Interviewer: An asparagine sits between a strand and a helix on our target, an HPr-rel-A system PqqD family protein from Cyanophyceae.

The target sequence is: MSPLSSLTISNDGFAFNVTTGESYTLNRCAQMVLHRLRSSETQEQIVQAIASEFGMAQGIVERDVADFFQQLHRLGFAGANS

The starting nanobody, numbered sequentially along its chain, is: EVQLVESGGGVVQPGGSLRLSCAASGFTISSYSMYWYRQAAGIERELIAYIDRFGDAHYVDSVKGRFTISRDNSENTMYLQMNSLRAEDTGLYYCARPDRPGLFEFYPLRALGHWGQGTLVTVSS

Modelled complex:
Amino acid sequence: MSPLSSLTISNDGFAFNVTTGESYTLNRCAQMVLHRLRSSETQEQIVQAIASEFGMAQGIVERDVADFFQQLHRLGFAGANS
Amino acid sequence: EVQLVESGGGVVQPGGSLRLSCAASGFTISSYSMYWYRQAAGIERELIAYIDRFGDAHYVDSVKGRFTISRDNSENTMYLQMNSLRAEDTGLYYCARPDRPGLFEFYPLRALGHWGQGTLVTVSS
Repeated sequence: MSPLSSLTISNDGFAFNVTTGESYTLNRCAQMVLHRLRSSETQEQIVQAIASEFGMAQGIVERDVADFFQQLHRLGFAGANS
Repeated sequence: EVQLVESGGGVVQPGGSLRLSCAASGFTISSYSMYWYRQAAGIERELIAYIDRFGDAHYVDSVKGRFTISRDNSENTMYLQMNSLRAEDTGLYYCARPDRPGLFEFYPLRALGHWGQGTLVTVSS
């Protein structure tokens, strides 16, 4: 498992895992979630921020955030399950 | 059935321009991030650009300022405008999409699920 701090995230839609050498694309929404996780925001705070920023129903955002955390775990990143 | 068909490749001199098309069927392109890759002979496919479902375009450094990605949702088609072409731009150009749509996209570069067959671009004098 890689910590999320092993990701170098650029503003131009790319990320790099310094531990594994793997590269990724990410959209603006994923970048926002990852930055907020690194700032020690809770899942509930992240959901509220995304719902407010994009004008979306909180229940839909909660599901999509939960799915994203599962994806991060599947890709081998620790610290996304809480 | 999901299909991606690239067209518009050809032979062009250095400094020239080409516009590639990626016609999609079996899905709505506005629901997905859409990607352009290229592959030179003997080399792995490399990402060059993508456009997310919100319309934000992203480019690798080697093509920034020269290439422009866009899409026309009414024709279900993505485009790549390539200007100031160089010999190193020679290769087979593919469009691709991920397996699933999502609000939060975070994908390894080598793990996209659907690919076209490619259109050949040759830049030579």

How do they meet?

Designer: Every structure and binding effect here is computed, not measured. That asparagine, target Asn27, touches both the binder's CDR2 and CDR3. In CDR3, Phe104 and Phe106 rest on hydrophobic side chains around target Phe68, while the backbone pairs with target Ser23, Thr25 and Asn27.

Interviewer: Would the binder bind better or worse after Tyr50 to Phe and Phe106 to Tyr?

Designer: Far worse, by prediction, with no reliable placement. In CDR2, position 50 loses the hydroxyl that bonds to the backbone of target Gly13 and Leu26, while 106 brings a hydroxyl to a greasy pocket. Either could be costly.

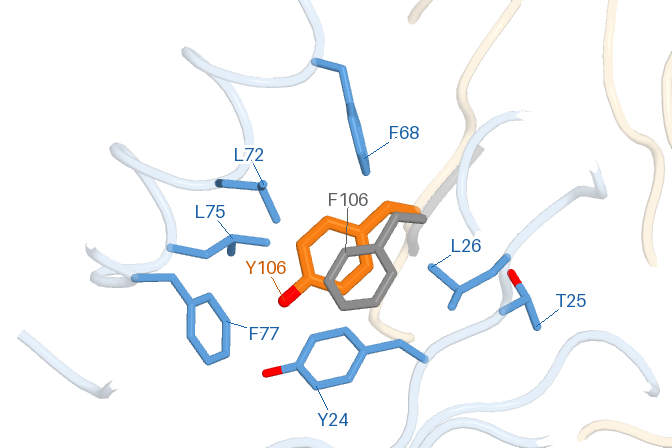
Phe106 to Tyr near target Tyr24, Phe68 and Leu72, with the old side chain gray, the new orange and target residues blue. Here and below, any dashes link polar atoms that lie close in one sampled model; the text goes by what most predictions agree on, which may be fewer bonds.

Interviewer: Does the variant with Phe106 to Asp, Tyr107 to Trp and Leu109 to Tyr bind less well than the running best?

Designer: Yes, far less well in the prediction, which finds no convincing complex. Burying a charge beside target Leu26 and Phe68 is a likely problem, though the larger rings might also disturb CDR3's backbone pairing.

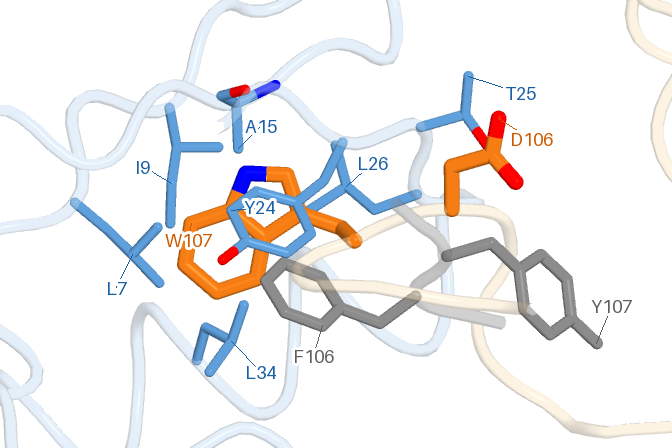
Phe106 to Asp and Tyr107 to Trp, overlaid on the earlier pose, near target Tyr24, Thr25 and Leu26.

Interviewer: Would Phe54 to Tyr, His58 to Asn and Phe106 to Ile be a step backward for this binder?

Designer: No, the prediction is more like standing still. Binder Tyr54 still touches target Cys29, while Asn58 gives up a hydrogen bond to target Asp12. Ile106 no longer reaches target Leu7, Leu34 or Phe77 but covers the pocket's center, which may suffice.

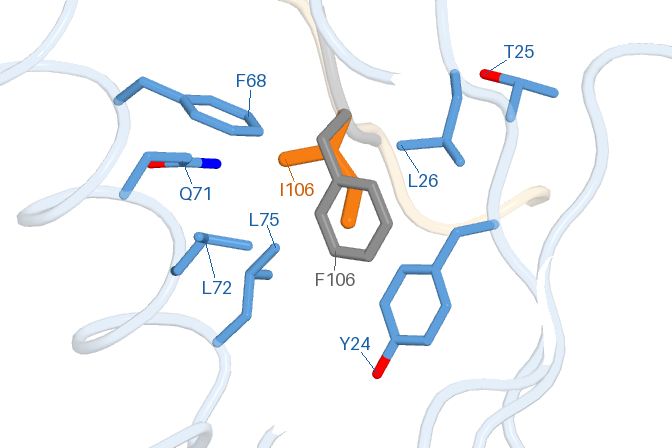
Phe106 to Ile among target Leu26, Phe68 and Leu72.

Interviewer: Do Tyr50 to Leu, His58 to Asn and Leu109 to Ile compromise binding?

Designer: Yes, they compromise predicted binding. Ile109 adds contact with target Phe14 and Thr25, but the shorter CDR2 residues lose their hydrogen bonds and only graze the surface. Binder Tyr35, in CDR1, also loses its bond to target Thr25.

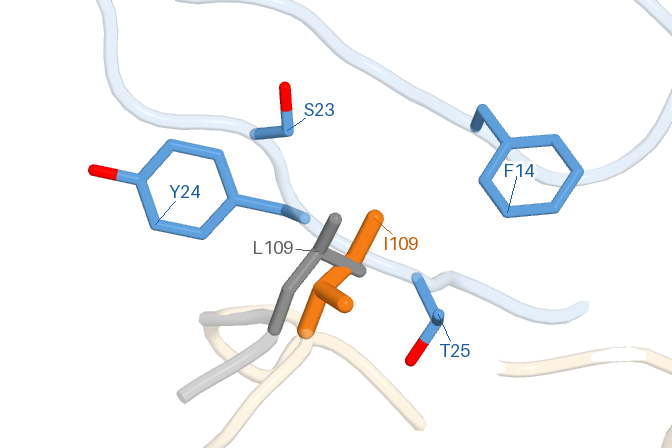
Leu109 to Ile beside target Phe14, Ser23 and Tyr24.

Interviewer: Is binding better or worse after Asp52 to His, Glu105 to Gln and Tyr107 to Leu?

Designer: Predicted binding is much worse, and the arrangement is uncertain. Binder Asp52 and Glu105 both lie against target Asn27, so that fit may be upset, but no single mutation can be blamed.

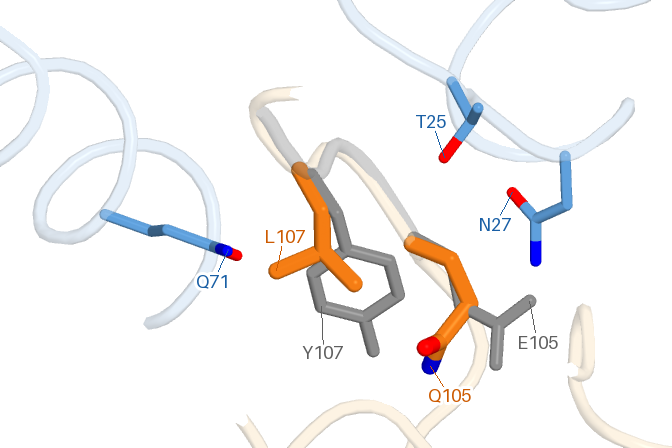
Glu105 to Gln and Tyr107 to Leu near target Thr25, Asn27 and Gln71.

Interviewer: Does the variant with Asp56 to Gly, Phe106 to Ile and Tyr107 to Ser bind less well?

Designer: Yes, less well, as modelled. Gly56 forfeits CDR2's salt bridge to target Arg28, and binder Tyr50 loses its bond to target Gly13. Those losses may explain it, since Ile106 stays in the pocket and Ser107 keeps the backbone pairing.

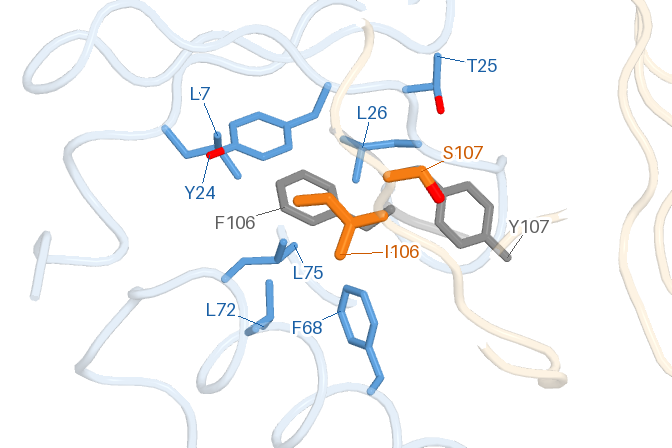
Phe106 to Ile and Tyr107 to Ser near target Thr25, Leu26 and Phe68.

Interviewer: Would His58 to Asn, Leu103 to Met and Arg110 to Tyr be a step backward?

Designer: No, computed binding stays about level. Asn58 again loses the bond to target Asp12, while flexible Met103 reaches the target's Ile50 and Phe54, perhaps compensating. Further along CDR3, Tyr110 merely brushes target Glu22.

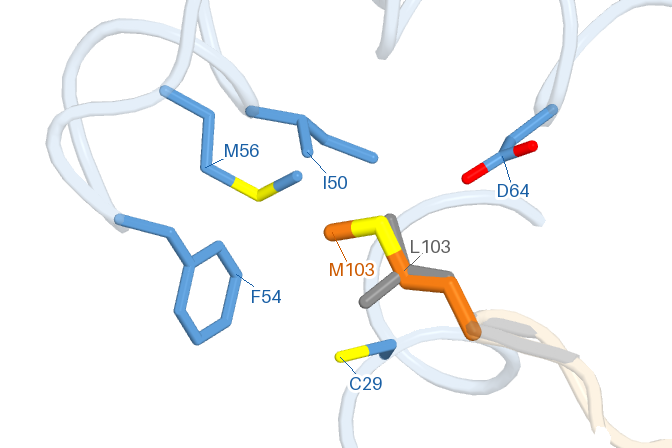
Leu103 to Met near target Ile50, Phe54 and Met56.

Interviewer: Do Gly102 to Ser and Phe106 to Asn compromise binding relative to the running best?

Designer: Yes, they are expected to weaken it. Ser102 makes no lasting contact, and Asn106 loses the pocket, as a small polar residue might. Binder Glu105 also loses its backbone pairing with target Asn27.

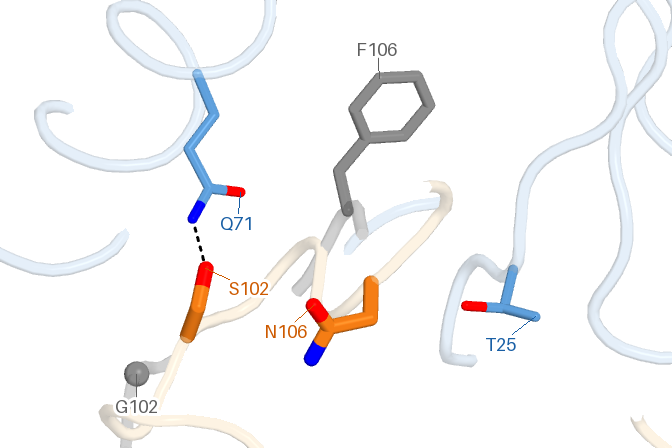
Phe106 to Asn and Gly102 to Ser near target Thr25 and Gln71, with the old binder overlaid on the new pose.

Interviewer: Better or worse after Tyr50 to Gln, Asp56 to Glu and Leu109 to Thr?

Designer: Worse, the prediction suggests, though it offers no dependable structure. Glu56 keeps its charge, but the other mutations remove a ring from target Phe14 and a leucine from target Tyr24, plausibly thinning the packing.

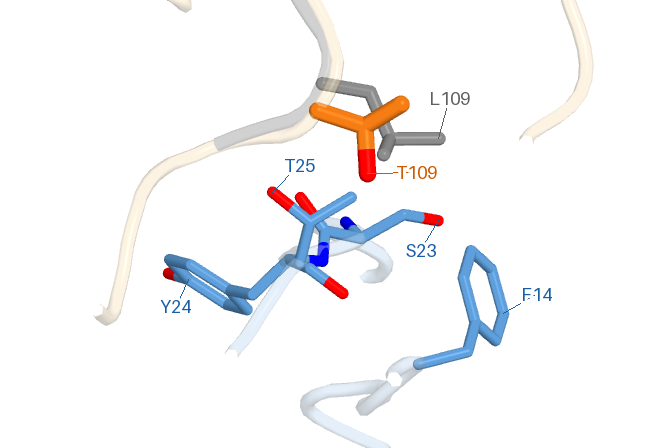
Leu109 to Thr beside target Phe14, Ser23 and Tyr24.

Interviewer: Does the variant with Leu103 to Lys, Glu105 to Tyr and Tyr107 to Val bind less well?

Designer: Yes, predicted binding falls sharply. All three positions make backbone bonds to target Thr25 or Asn27, so CDR3's shape may suffer, but without a trustworthy complex the cause stays open.

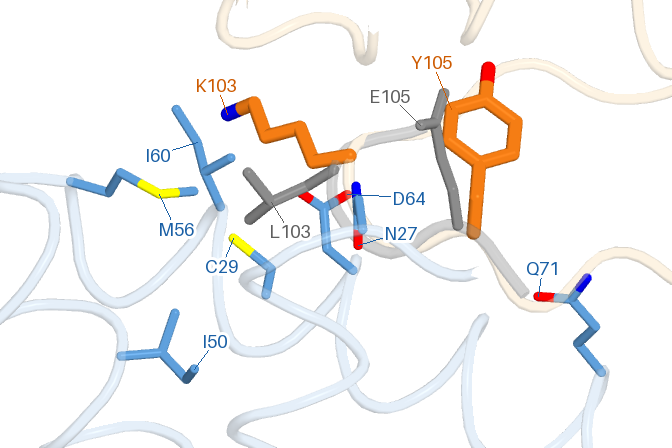
Leu103 to Lys and Glu105 to Tyr near target Asn27, Met56 and Asp64.

Interviewer: Would Glu105 to Asp with Phe106 to Ile be a step backward?

Designer: No, a predicted step forward, and this replaces the start as the running best. The shorter Asp105 adds a side-chain hydrogen bond to target Asn27. Ile106 keeps hydrophobic contact with target Leu26, Phe68 and Leu72, plus the backbone bond to target Gln71. Neither can be credited alone.

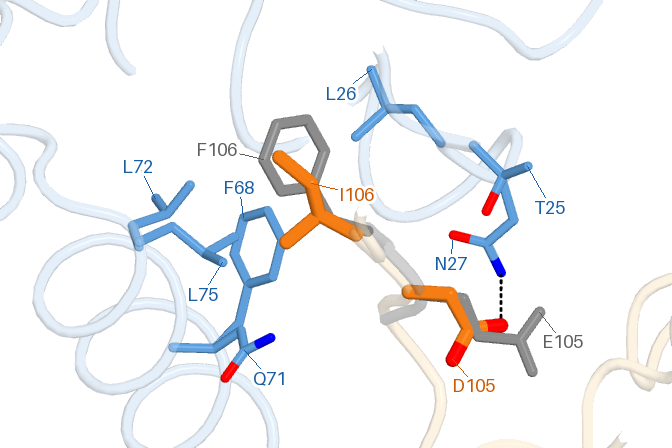
Phe106 to Ile and Glu105 to Asp near target Asn27, Phe68 and Gln71.

Interviewer: Do Tyr50 to Leu and Gly102 to Pro compromise binding?

Designer: Yes, severely in the prediction, leaving no clear binding mode. Leucine cannot supply Tyr50's hydrogen bonds, and proline may forbid a CDR3 bend that glycine allows.

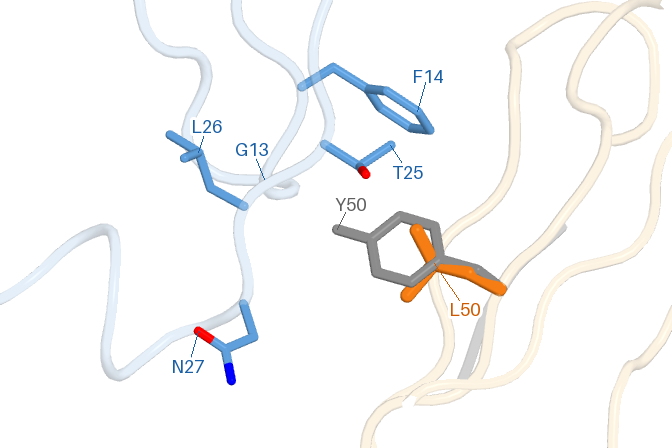
Tyr50 to Leu beside target Gly13, Phe14 and Leu26.

Interviewer: Would it bind better or worse after His58 to Tyr, Leu103 to Tyr and Asp105 to Ser?

Designer: Better, as computed, and all three carry forward. Tyr58 bonds to the backbone of target Arg28 instead of Asp12, and Tyr103 extends across target Met56 to Ile60. The longer reach of these rings may outweigh the losses at Ser105, which keeps only a backbone bond to target Asn27.

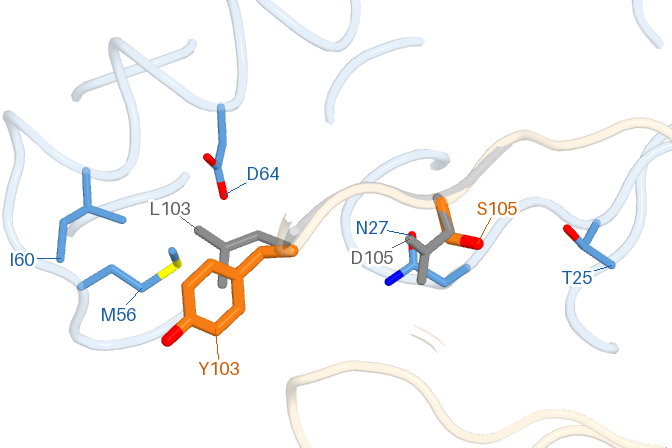
Leu103 to Tyr and Asp105 to Ser near target Asn27, Met56 and Ile60.

Interviewer: Does the variant with Arg100 to Ser, Tyr107 to Ser and Leu109 to Ile bind less well than the running best?

Designer: Yes, it is predicted to. Contacts at these CDR3 positions hardly change, so they explain little. Binder Ile106 does lose hold of target Gln71, suggesting an indirect effect.

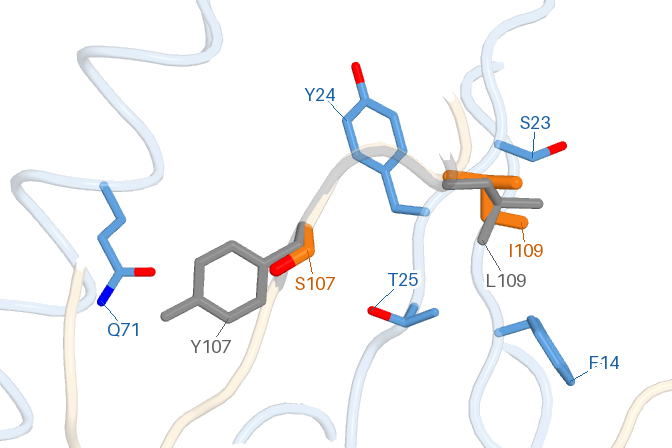
Leu109 to Ile and Tyr107 to Ser near target Ser23, Thr25 and Gln71.

Interviewer: Would Tyr103 to Arg and Tyr107 to Arg be a step backward?

Designer: Yes, modelled binding worsens. Arg103 gains a salt bridge to target Asp64 but leaves target Ile60, Arg107 keeps only part of the bonding to target Thr25, and binder Ile106 parts from target Gln71. The charge pair apparently cannot repay that.

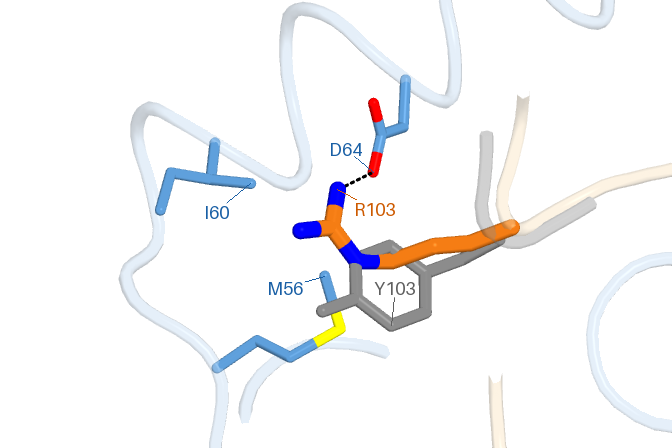
Tyr103 to Arg beside target Met56, Ile60 and Asp64.

Interviewer: Do Pro98 to Ser, Tyr103 to Leu and Ser105 to Glu compromise binding?

Designer: Yes, the predicted loss is large. Leu103 leaves target Ile60, and binder Asp52 loses a bond to target Asn27, although Glu105 regains backbone pairing there. Position 98 has no stable target contact either way, but proline might brace the base of CDR3.

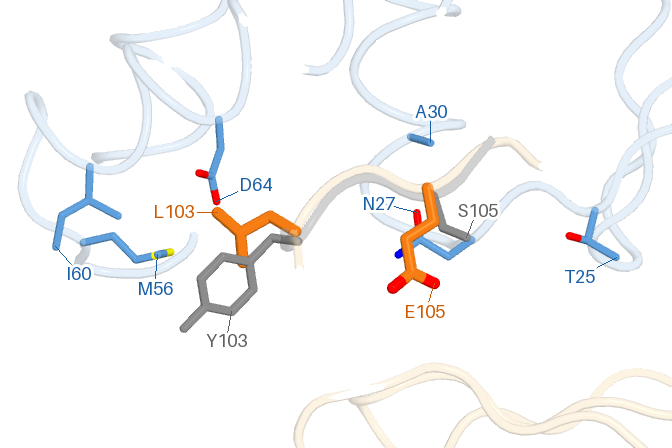
Tyr103 to Leu and Ser105 to Glu near target Asn27, Ile60 and Asp64.

Interviewer: Better or worse after Tyr35 to Asn, Phe104 to Arg and Ser105 to Asp?

Designer: Far worse, by prediction, with no settled fit. Phe104 nestles among target Val33, Ile50, Val65 and Phe68, probably a poor home for a charge. Shortening Tyr35 may also break its bond to target Thr25.

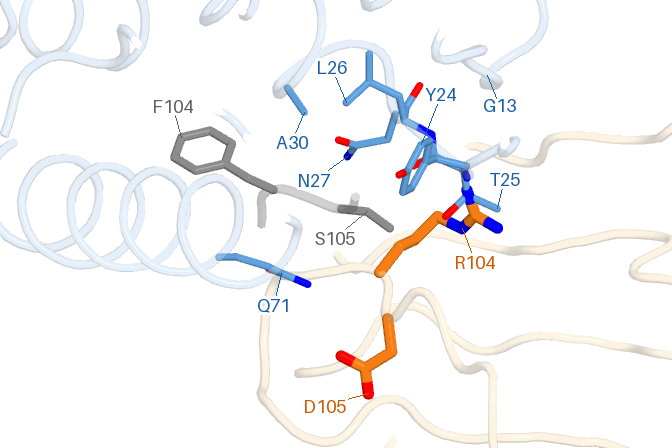
Phe104 to Arg and Ser105 to Asp, overlaid on the earlier pose, near target Leu26, Asn27 and Ala30.

Interviewer: Does the variant with Arg53 to Asn, Tyr103 to Leu and Ser105 to Glu bind less well?

Designer: No, it is expected to bind better and becomes the running best. Arg53 had no stable contact, whereas Asn53 hydrogen-bonds to target Asn27, and its CDR2 neighbors Asp52 and Phe54 gain bonds to target Arg28. Leu103 touches target Cys29, Met56 and Asp64, and Glu105 pairs with target Asn27 again. Those two mutations fared badly alongside Pro98 to Ser, so Asn53 may help, Ser98 may hurt, or both.

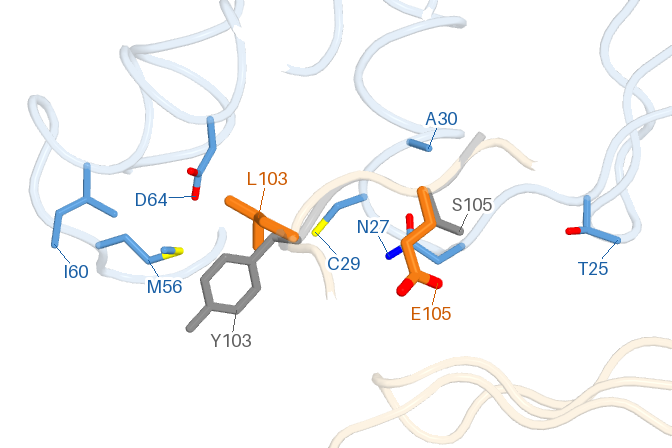
Tyr103 to Leu and Ser105 to Glu near target Asn27, Cys29 and Met56.

Interviewer: Would Asp52 to Thr and Tyr58 to Phe be a step backward?

Designer: Yes, computed binding weakens. Both keep their packing, but Thr52 loses the bond to target Arg28's backbone, and Phe58 lacks the hydroxyl that now reaches target Gln31. These polar links seem to matter, despite a new salt bridge between binder Arg110 and target Glu22.

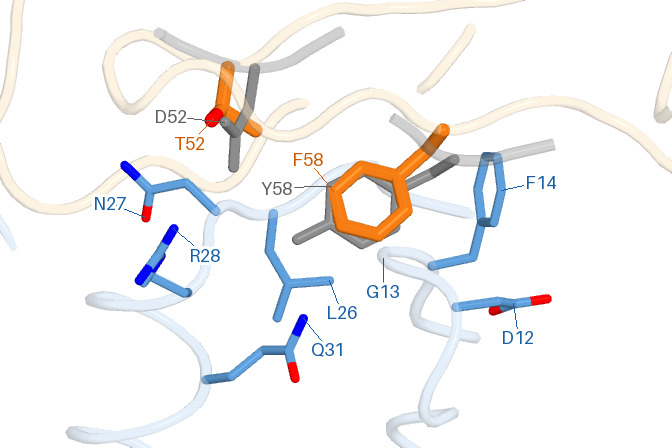
Tyr58 to Phe and Asp52 to Thr near target Asn27, Arg28 and Gln31.

Interviewer: Which design comes out best overall?

Designer: The one differing from the start by Arg53 to Asn, His58 to Tyr and Phe106 to Ile, with positions 103 and 105 back at Leu and Glu. It is predicted to bind far better than the start, with a confidently modelled interface.

Its sequence is: EVQLVESGGGVVQPGGSLRLSCAASGFTISSYSMYWYRQAAGIERELIAYIDNFGDAYYVDSVKGRFTISRDNSENTMYLQMNSLRAEDTGLYYCARPDRPGLFEIYPLRALGHWGQGTLVTVSS

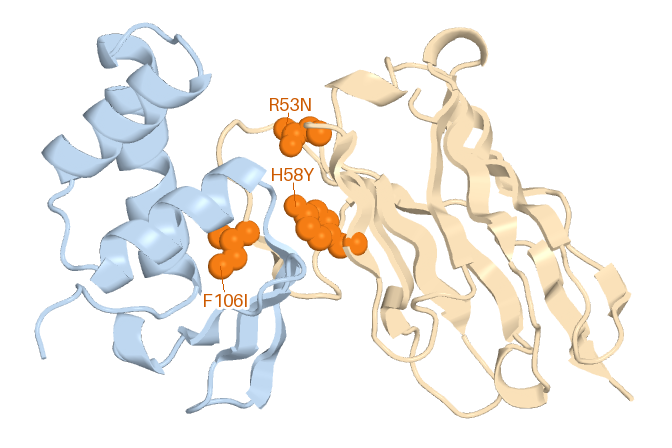
The final complex, with the target pale blue, the binder pale orange and side chains differing from the start as orange spheres.

Interviewer: So what does this target want from a binder?

Designer: The predictions favor hydrophobic side chains at binder 104 and 106, here Phe and Ile, around target Phe68. Beside them, the backbone at binder 105, 107 and 109 pairs with target Asn27, Thr25 and Ser23. Binder 103 and 105 accept several side chains, depending on their company.

They also favor a hydrogen-bonding rim: binder Tyr35, Tyr50 and Tyr58 with their hydroxyls, Asp52 and Asn53 around target Asn27 and Arg28, and an acid at 56 facing that arginine.

They disfavor charged or polar replacements at binder 104 and 106, losing Tyr50 or Tyr107, and changes at Pro98 or Gly102 that could reshape CDR3. Because the mutations come in groups, each of these preferences remains an inference.